# How a Small Protein Meets a 2OG-Fe(II) Oxygenase

## The two chains and the site

The target was a 2OG-Fe(II) oxygenase from Bacteroidota, possibly a single domain of it. Enzymes of this family use iron and 2-oxoglutarate to oxidise their substrates. The binder was a minibinder of 91 residues.

Target sequence: MTQAGIGNAAVKDSNQKMRGDKIYWLDKTNNNAFEQEFLELAESFIAHLNSSCYTGIHNYEFHYAVYEAGSYYKKHIDQFQSDNKRKFSFINYLNDDWQEADGGQLHLYYDGEVQKIEPQSKTAVFFKSNEMEHEVVLCNRSRMSISGWLKSS

Starting binder sequence: MRKFKLEIDLDDEEVDVEFYIPENDFIEVKIDEDDDNKISVEAYDSDFDDDDFDEEEEELYEQVIEEKAKFFAKFIKIAQKIRKELKEELN

Folding the sequences together gives this model.
Amino acid sequence: MTQAGIGNAAVKDSNQKMRGDKIYWLDKTNNNAFEQEFLELAESFIAHLNSSCYTGIHNYEFHYAVYEAGSYYKKHIDQFQSDNKRKFSFINYLNDDWQEADGGQLHLYYDGEVQKIEPQSKTAVFFKSNEMEHEVVLCNRSRMSISGWLKSS
Amino acid sequence: MRKFKLEIDLDDEEVDVEFYIPENDFIEVKIDEDDDNKISVEAYDSDFDDDDFDEEEEELYEQVIEEKAKFFAKFIKIAQKIRKELKEELN
């Protein structure tokens, strides 16, 4: 339903070629106890950051990202897609028994290197939205994650 | 510039460690497949300079990474509850 991240609407329509996933927003009003727990923990994390090392983070947005087989997401930087308020990107993977041949890895590019991350459950990734080029390689099966951002406003 | 790899055993020890200024370009956290109390962490920090930090400062850096990873492990555990709920609805 509606959410703090609504500011991406126009970009979603224009970026269909780059982004191959479907998006379903998490919202505290969605009447799901675990989604509420996740978002409350995000609020707690933000409060902790601000109390210990100022980050200027005041908001968040999270969604389910669903890739079908044959989908991918071209290399990009999250802050520059449509929303320059995104400071940190945060992903939790929901897939079981992921094999390398299934594709769908996250490739994070840093300092001439690449971190290749299988979208396997029990894995989380957190990175700077304004610096980290990344992509989702071609998926050969359905791929799901909770993806989102910690935002400056 | 340094990539950190840590193995962490979760316990109930209370540690009041304030987060150091955000210095990690990325952090990848995994909960062990067979033991929900064991996590592994890979983190990269482009601003870390081995020549500028002594052993005590490096240990503090690793402690901050561990505290962040423990927080992210909480997110992973909630995500597992969501995953189980989604699988039940599909079956």

The site combined a greasy helical face with the edge of a sheet. On the target's helices, Phe34, Phe38, Leu41 and Phe45 met the binder's long helix, where Phe71, Phe72, Phe75 and Ile78 supplied most of the matching surface. Beside them, the binder's second strand ran along the target strand from Thr123 to Lys128, joined to it backbone to backbone. Charged residues lay around the rim: the binder's Asp36 paired with the target's Lys122, and its Lys81 with the target's Glu37.

Everything below, shapes and effects alike, is a structural model's likely but unverified prediction, not a measurement. Each variant was built from the current lead, which was replaced only by a variant predicted to bind more tightly.

## Loops at the rim

The mutation p.Ile21Asp, in the loop before strand 2, was predicted to leave binding about as tight as before, so the starting design stayed the current lead. Ile21 had only grazed the target's Cys53. Asp21 lay against Ser52 and Cys53 and hydrogen-bonded to Ser52. A polar side chain suits a serine, but the new bond may have been offset by the loss of a greasy one.

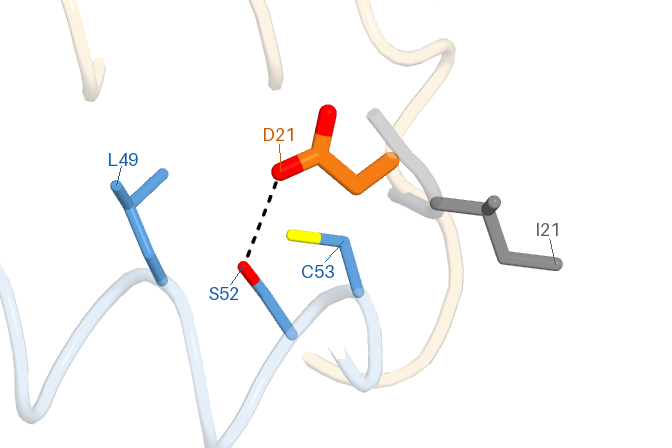
Close-up of p.Ile21Asp, with the old side chain in gray, the new one in orange and the target's Leu49, Ser52 and Cys53 in blue. Only one of the repeated predictions is pictured each time, with dashes for its possible hydrogen bonds; the description keeps to bonds found in a majority of the models.

Two residues earlier in the same loop, p.Phe19Ile was also expected to make no real difference, and the lead stood. Phe19 had rested against the target's His48, whereas Ile19 kept no lasting contact with the target. The aromatic contact therefore seems to have contributed little.

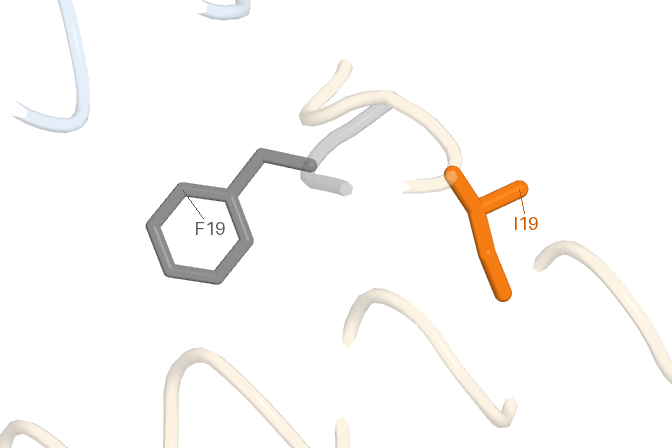
Close-up of p.Phe19Ile, with the old binder laid onto the new pose and no target residue near enough to be drawn.

At the start of the chain, p.Met1Val was predicted to be neutral and was not carried forward. Both side chains only brushed the target's Asp111. Exchanging one greasy residue for a smaller one at so slight a contact would be expected to matter little.

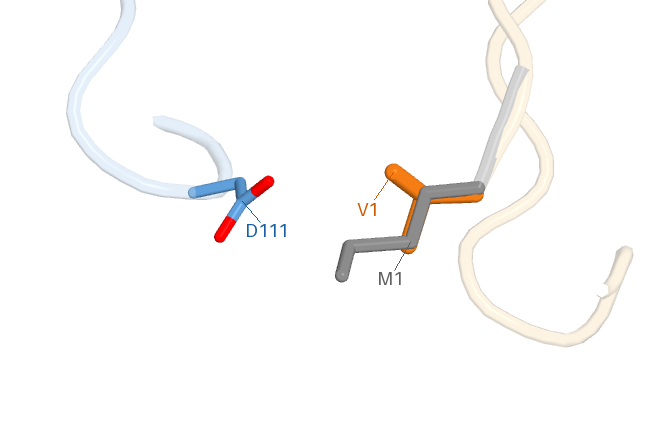
Close-up of p.Met1Val beside the target's Asp111.

The variant p.Asp36Tyr, in the loop after strand 2, was computed to bind about as tightly as the lead, which was kept. Asp36 had formed a salt bridge with the target's Lys122; Tyr36 lay against the same lysine instead. The broad tyrosine surface may have made up for the lost charge pair.

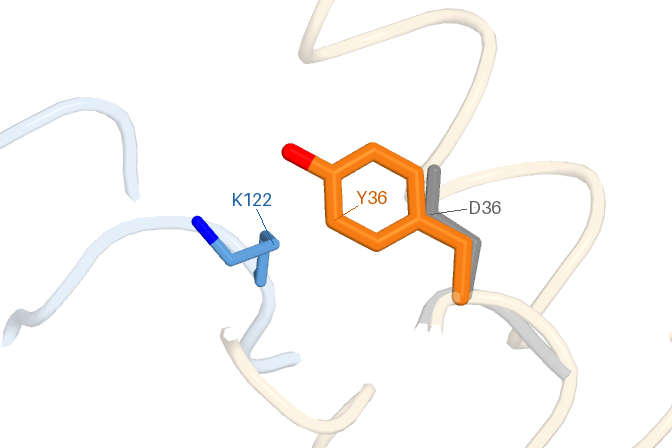
Close-up of p.Asp36Tyr beside the target's Lys122.

## Around the target's Lys122

The double variant p.Asp32Leu + p.Gln80Met was predicted to bind much more weakly, and the lead was retained. Asp32, in the loop after strand 2, had hydrogen-bonded to Lys122 through its backbone; Leu32 made no lasting contact. On the helix, Met80 still covered Lys122 and reached Ser121 as well. Elsewhere, the binder's Glu33 lost its own backbone bond to Lys122, Asp25 its salt bridge with Lys128, and Lys3 its hydrogen bond to Gln115. So many lost polar ties could account for the drop, but the pair does not show which mutation was responsible.

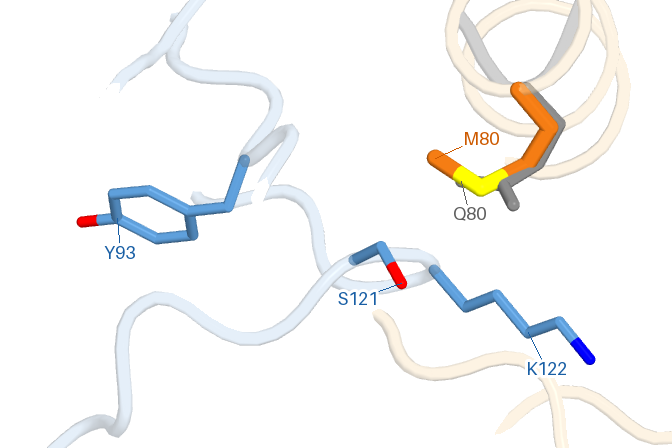
Close-up of p.Gln80Met beside the target's Tyr93, Ser121 and Lys122.

## The loop facing Ser52, and the helix

The mutation p.Phe19Lys was predicted to bind more tightly and became the current lead. Phe19's contact with His48 was gone, and Lys19 only skimmed the target's Ser52. Other binder residues gained contacts: Lys68 with Phe45, Leu86 with Ile6, and Glu89 through a hydrogen bond to the backbone of Gly5. A charged lysine suits an exposed loop better than phenylalanine does, but the contacts do not clearly explain the gain.

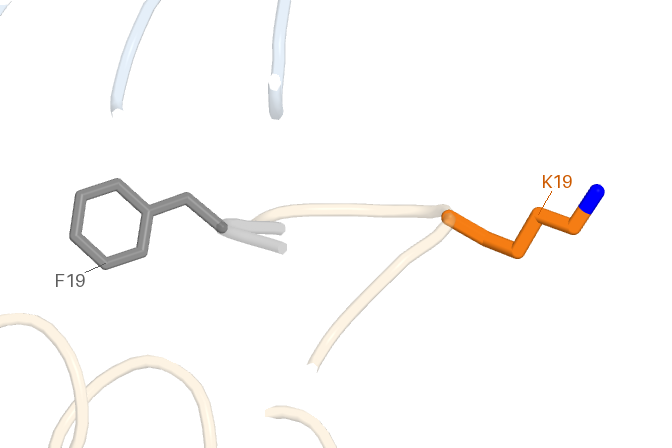
Close-up of p.Phe19Lys, with the old binder laid onto the new pose and no target residue near enough to be drawn.

Next to it, p.Tyr20Lys was expected to bind about as tightly as this new lead, and it was set aside. Tyr20 had no lasting contact with the target, while Lys20 lay against Tyr54. At the helix end, the contacts of Leu86 with Ile6 and of Glu89 with Gly5 disappeared. The gain and the losses may simply have balanced.

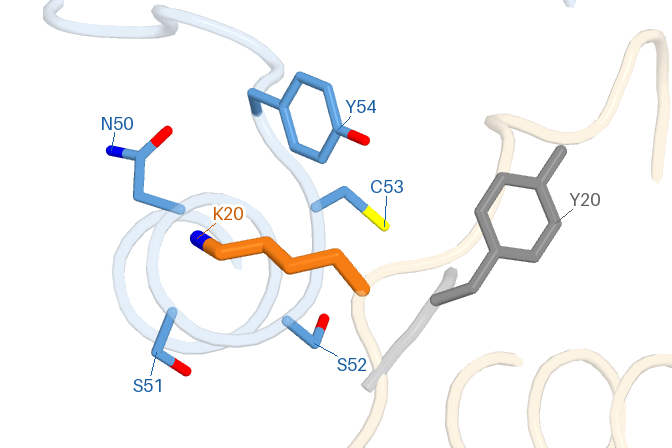
Close-up of p.Tyr20Lys beside the target's Asn50, Ser51, Ser52, Cys53 and Tyr54.

On the helix, p.Glu67Leu + p.Glu85Phe was predicted to bind with much the same strength, leaving the lead in place. Leu67 covered the target's His48 as Glu67 had. Phe85 kept the contact with Phe34 but gave up Glu85's hydrogen bond to Asn32. Aromatic contact with Phe34 may have compensated for that bond. Nearby, Ile82 exchanged Glu35 for Phe38.

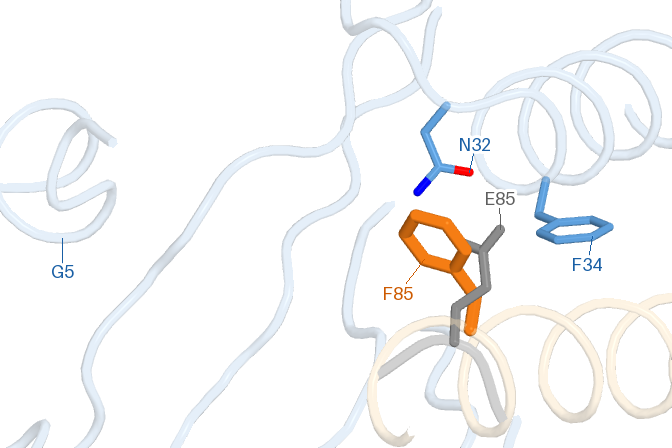
Close-up of p.Glu85Phe beside the target's Gly5, Asn32 and Phe34.

## The paired strands and the helix beside them

The double variant p.Val29Asn + p.Ile31Trp, in strand 2, was predicted to bind much more weakly and was dropped. Val29 and Ile31 had been bonded, backbone to backbone, to the target's Ala124 and Lys122. Neither Asn29 nor Trp31 held a lasting contact, and the whole binder shifted. Met1 moved from Asp111 to Leu108 and Tyr110, and Lys3 lost its bond to Gln115. Losing the strand pairing is a likely reason for the fall, though the two mutations cannot be separated.

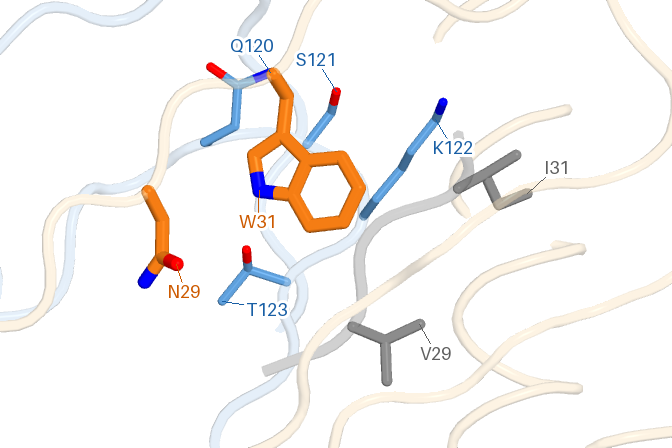
Close-up of p.Val29Asn + p.Ile31Trp, with the old binder laid onto the new pose and the target's Gln120, Ser121, Lys122 and Thr123 drawn.

Near the end of the helix, p.Ile82Met was computed to be neutral, and the lead remained. Ile82 had sat among the target's Phe34, Glu35, Tyr64 and Ile146. Met82 touched all of these and added Leu26 and Phe38. Both side chains are greasy and similar in bulk, which fits the unchanged prediction.

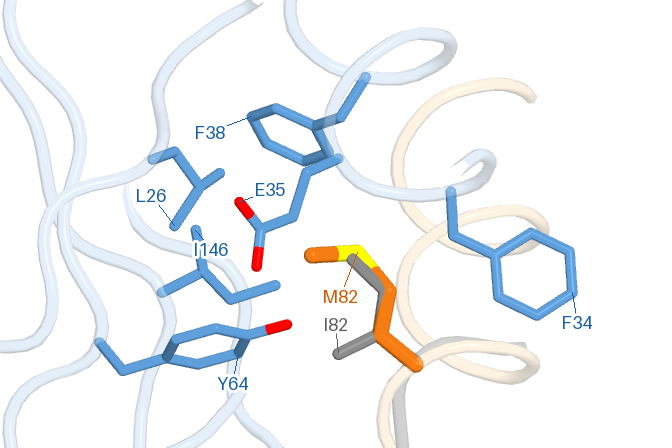
Close-up of p.Ile82Met beside the target's Leu26, Phe34, Glu35, Phe38, Tyr64 and Ile146.

Also on the helix, p.Gln80Glu + p.Glu85Arg was predicted to match the lead without surpassing it. Glu80 still lay against Lys122, whose positive charge an acid should suit. Arg85 kept Phe34 but lost the hydrogen bond to Asn32, while Glu67 gained one to His48. These shifts may have cancelled out.

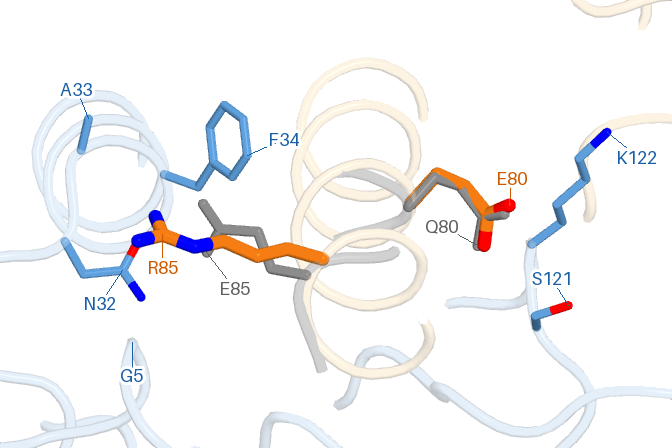
Close-up of p.Gln80Glu + p.Glu85Arg beside the target's Gly5, Asn32, Ala33, Phe34, Ser121 and Lys122.

## The aromatic pocket and the helix end

In strand 2, p.Phe26Trp was expected to leave binding essentially unchanged, so the lead was kept. Phe26 had filled a pocket formed by the target's Leu108, Tyr110, Gln115, Phe127 and Met132. Trp26 touched the same five residues. One large aromatic ring system appears to have served as well as the other.

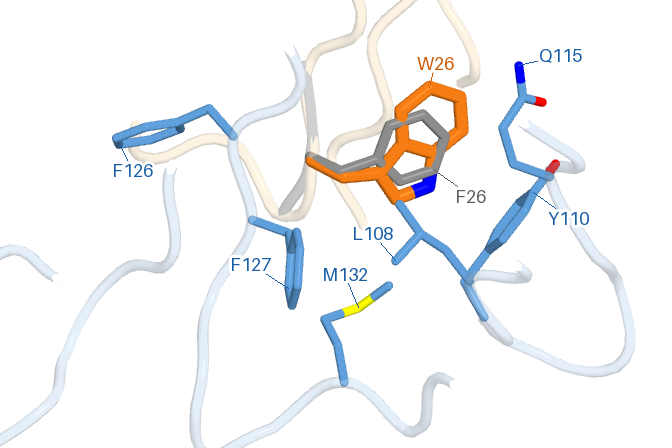
Close-up of p.Phe26Trp beside the target's Leu108, Tyr110, Gln115, Phe126, Phe127 and Met132.

At the far end of the helix, p.Glu89Leu was also predicted to bind about as tightly, and it was not adopted. Glu89 had hydrogen-bonded to the backbone of the target's Gly5; Leu89 had no lasting contact, and Leu86 came away from Ile6. Those contacts were probably worth little.

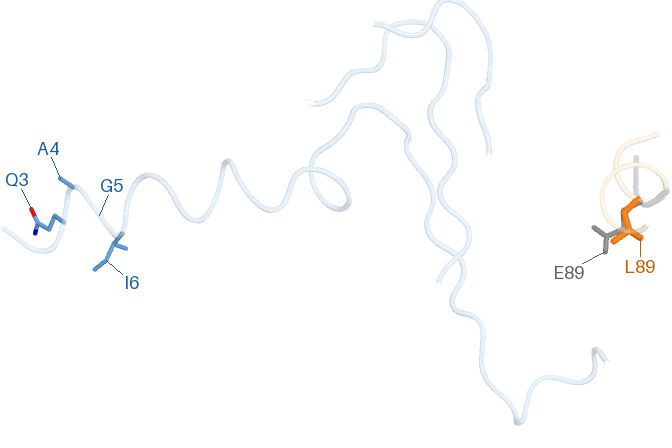
Close-up of p.Glu89Leu beside the target's Gln3, Ala4, Gly5 and Ile6.

Back in the pocket, p.Phe26Leu was predicted to bind more weakly, and the lead survived. Leu26 reached only Leu108 and Met132, leaving Tyr110, Gln115 and Phe127 uncovered. Lys3 also lost its bond to Gln115, and Tyr44 its bond to Asp111. Leucine is greasy but smaller and not aromatic, so it probably filled the pocket poorly.

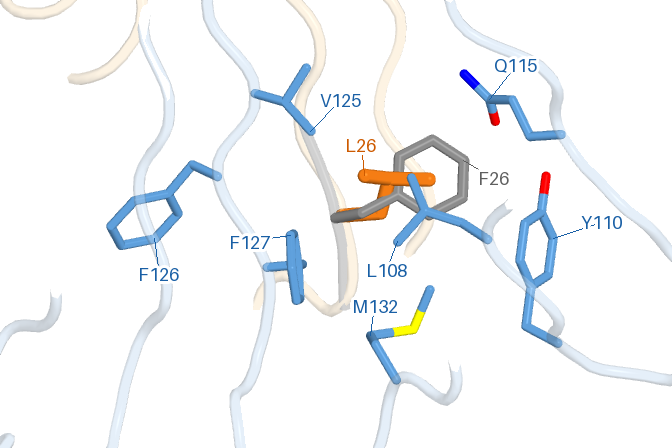
Close-up of p.Phe26Leu beside the target's Leu108, Tyr110, Gln115, Val125, Phe126, Phe127 and Met132.

## From the Lys122 loop to the first strand

The variant p.Glu33Arg + p.Ala79Lys was predicted to bind much more weakly, despite touching more of the target at both sites. Arg33 hydrogen-bonded to Lys122 through its backbone, where Glu33 had only grazed it. On the helix, Ala79 had sat against Asn92; Lys79 also met Tyr93, Leu94 and Ile146, and bonded to the backbone of Tyr93. Meanwhile, Phe26 left Tyr110 and Met132, and Lys3 lost Gln115. A bulky lysine where alanine fitted, or an arginine beside Lys122, may have been at fault; the pair does not say which. The lead was kept.

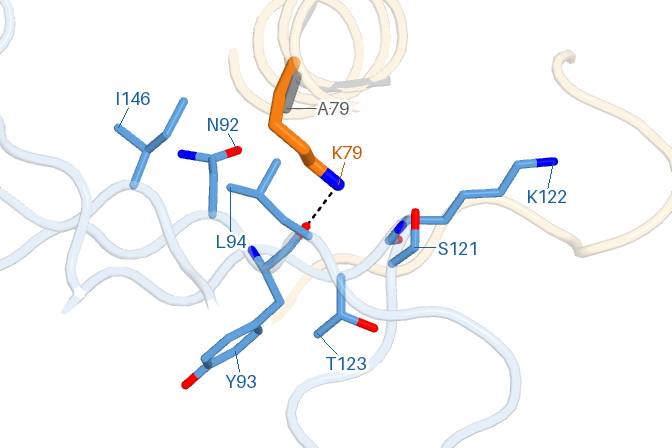
Close-up of p.Ala79Lys beside the target's Asn92, Tyr93, Leu94, Ser121, Lys122, Thr123 and Ile146.

The pair p.Met1Glu + p.Asp32Glu was computed to be neutral and went no further. Met1 had lain against the target's Asp111, and Glu1 lost that contact, as might be expected between two acids. Glu32, still acidic, grazed Lys122 just as Asp32 had. Glu23 gained a salt bridge with the target's Lys87.

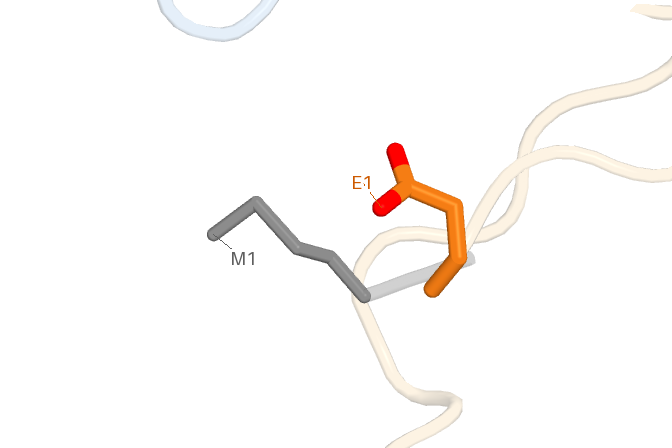
Close-up of p.Met1Glu, with the old binder laid onto the new pose and no target residue near enough to be drawn.

In the loop before strand 2, p.Ile21Asp + p.Pro22Phe was predicted to bind more tightly and became the current lead. Ile21 had lain against Ser52 and Cys53, but Asp21 held no lasting contact, and Phe22 only skimmed Cys53. The neighbours gained instead: Lys19 settled against Ser52, and Tyr20 paired with it backbone to backbone. That new pairing may explain the gain. Asp21 alone had been neutral when Phe19 was still present, and Phe22 was never tried alone, so the credit stays with the pair.

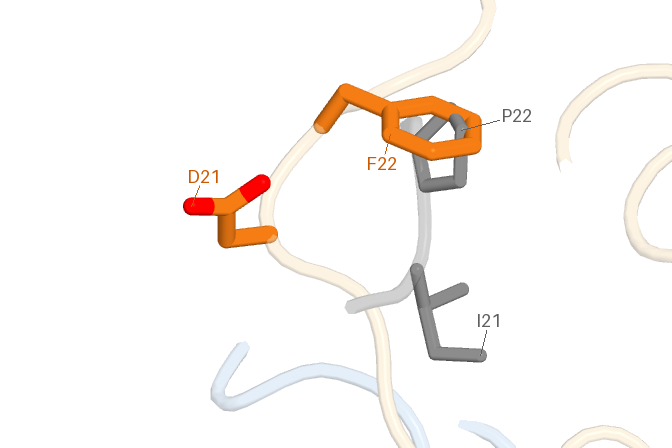
Close-up of p.Ile21Asp + p.Pro22Phe, with the old binder laid onto the new pose and no target residue near enough to be drawn.

In strand 1, p.Lys3Leu was predicted to bind more weakly than this lead, which was retained. Lys3 had hydrogen-bonded to the target's Gln115; Leu3 merely grazed Tyr110. A greasy side chain cannot replace that polar tie, which probably explains the loss. Glu67 also lost its bond to His48.

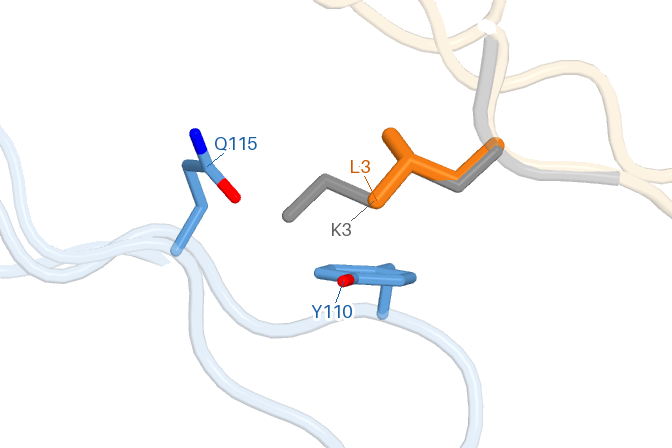
Close-up of p.Lys3Leu beside the target's Tyr110 and Gln115.

## The best design and what the target favors

The best design overall was the variant carrying p.Phe19Lys, p.Ile21Asp and p.Pro22Phe, predicted to bind more tightly than the starting design.

Best binder sequence: MRKFKLEIDLDDEEVDVEKYDFENDFIEVKIDEDDDNKISVEAYDSDFDDDDFDEEEEELYEQVIEEKAKFFAKFIKIAQKIRKELKEELN

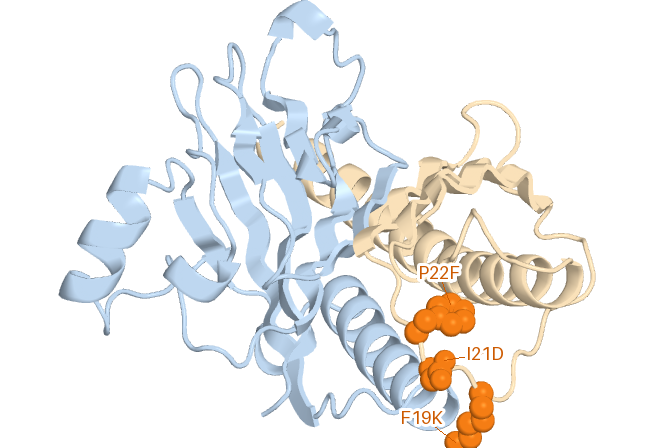
The whole final complex, with the target in pale blue, the binder in pale orange and the side chains that differ from the start as orange spheres.

The predictions favor a binder that pairs its second strand with the target strand from Lys122 to Lys128. Val29 and Ile31 belonged to that pairing, and changing both at once was costly. Position 26 called for a large aromatic side chain to fill the pocket around Tyr110 and Phe127: tryptophan matched phenylalanine, while leucine fell short. Position 3 called for a polar partner for Gln115. Lys3 lost that bond in every variant predicted to bind more weakly, though often alongside other losses.

The helix offered greasy side chains to Phe38, Leu41 and Phe45, a match that was never tested directly. Position 82 accepted either isoleucine or methionine. Position 79 seems best kept small, although its lysine was tried only together with Arg33. Near Lys122, the predictions advise against leucine at position 32 and arginine at 33, with the doubt that each came with a second mutation. Glutamate at 32 was tolerated, as was tyrosine at 36.

In the loop facing Ser52, lysine suited position 19 better than phenylalanine, and Asp21 with Phe22 helped as a pair. Positions 1, 85 and 89 tolerated every change tried, so they are weaker places to look for gains. Added contacts were no guarantee of tighter predicted binding; keeping the strand pairing, the filled pocket and the bond to Gln115 appears the safer guide.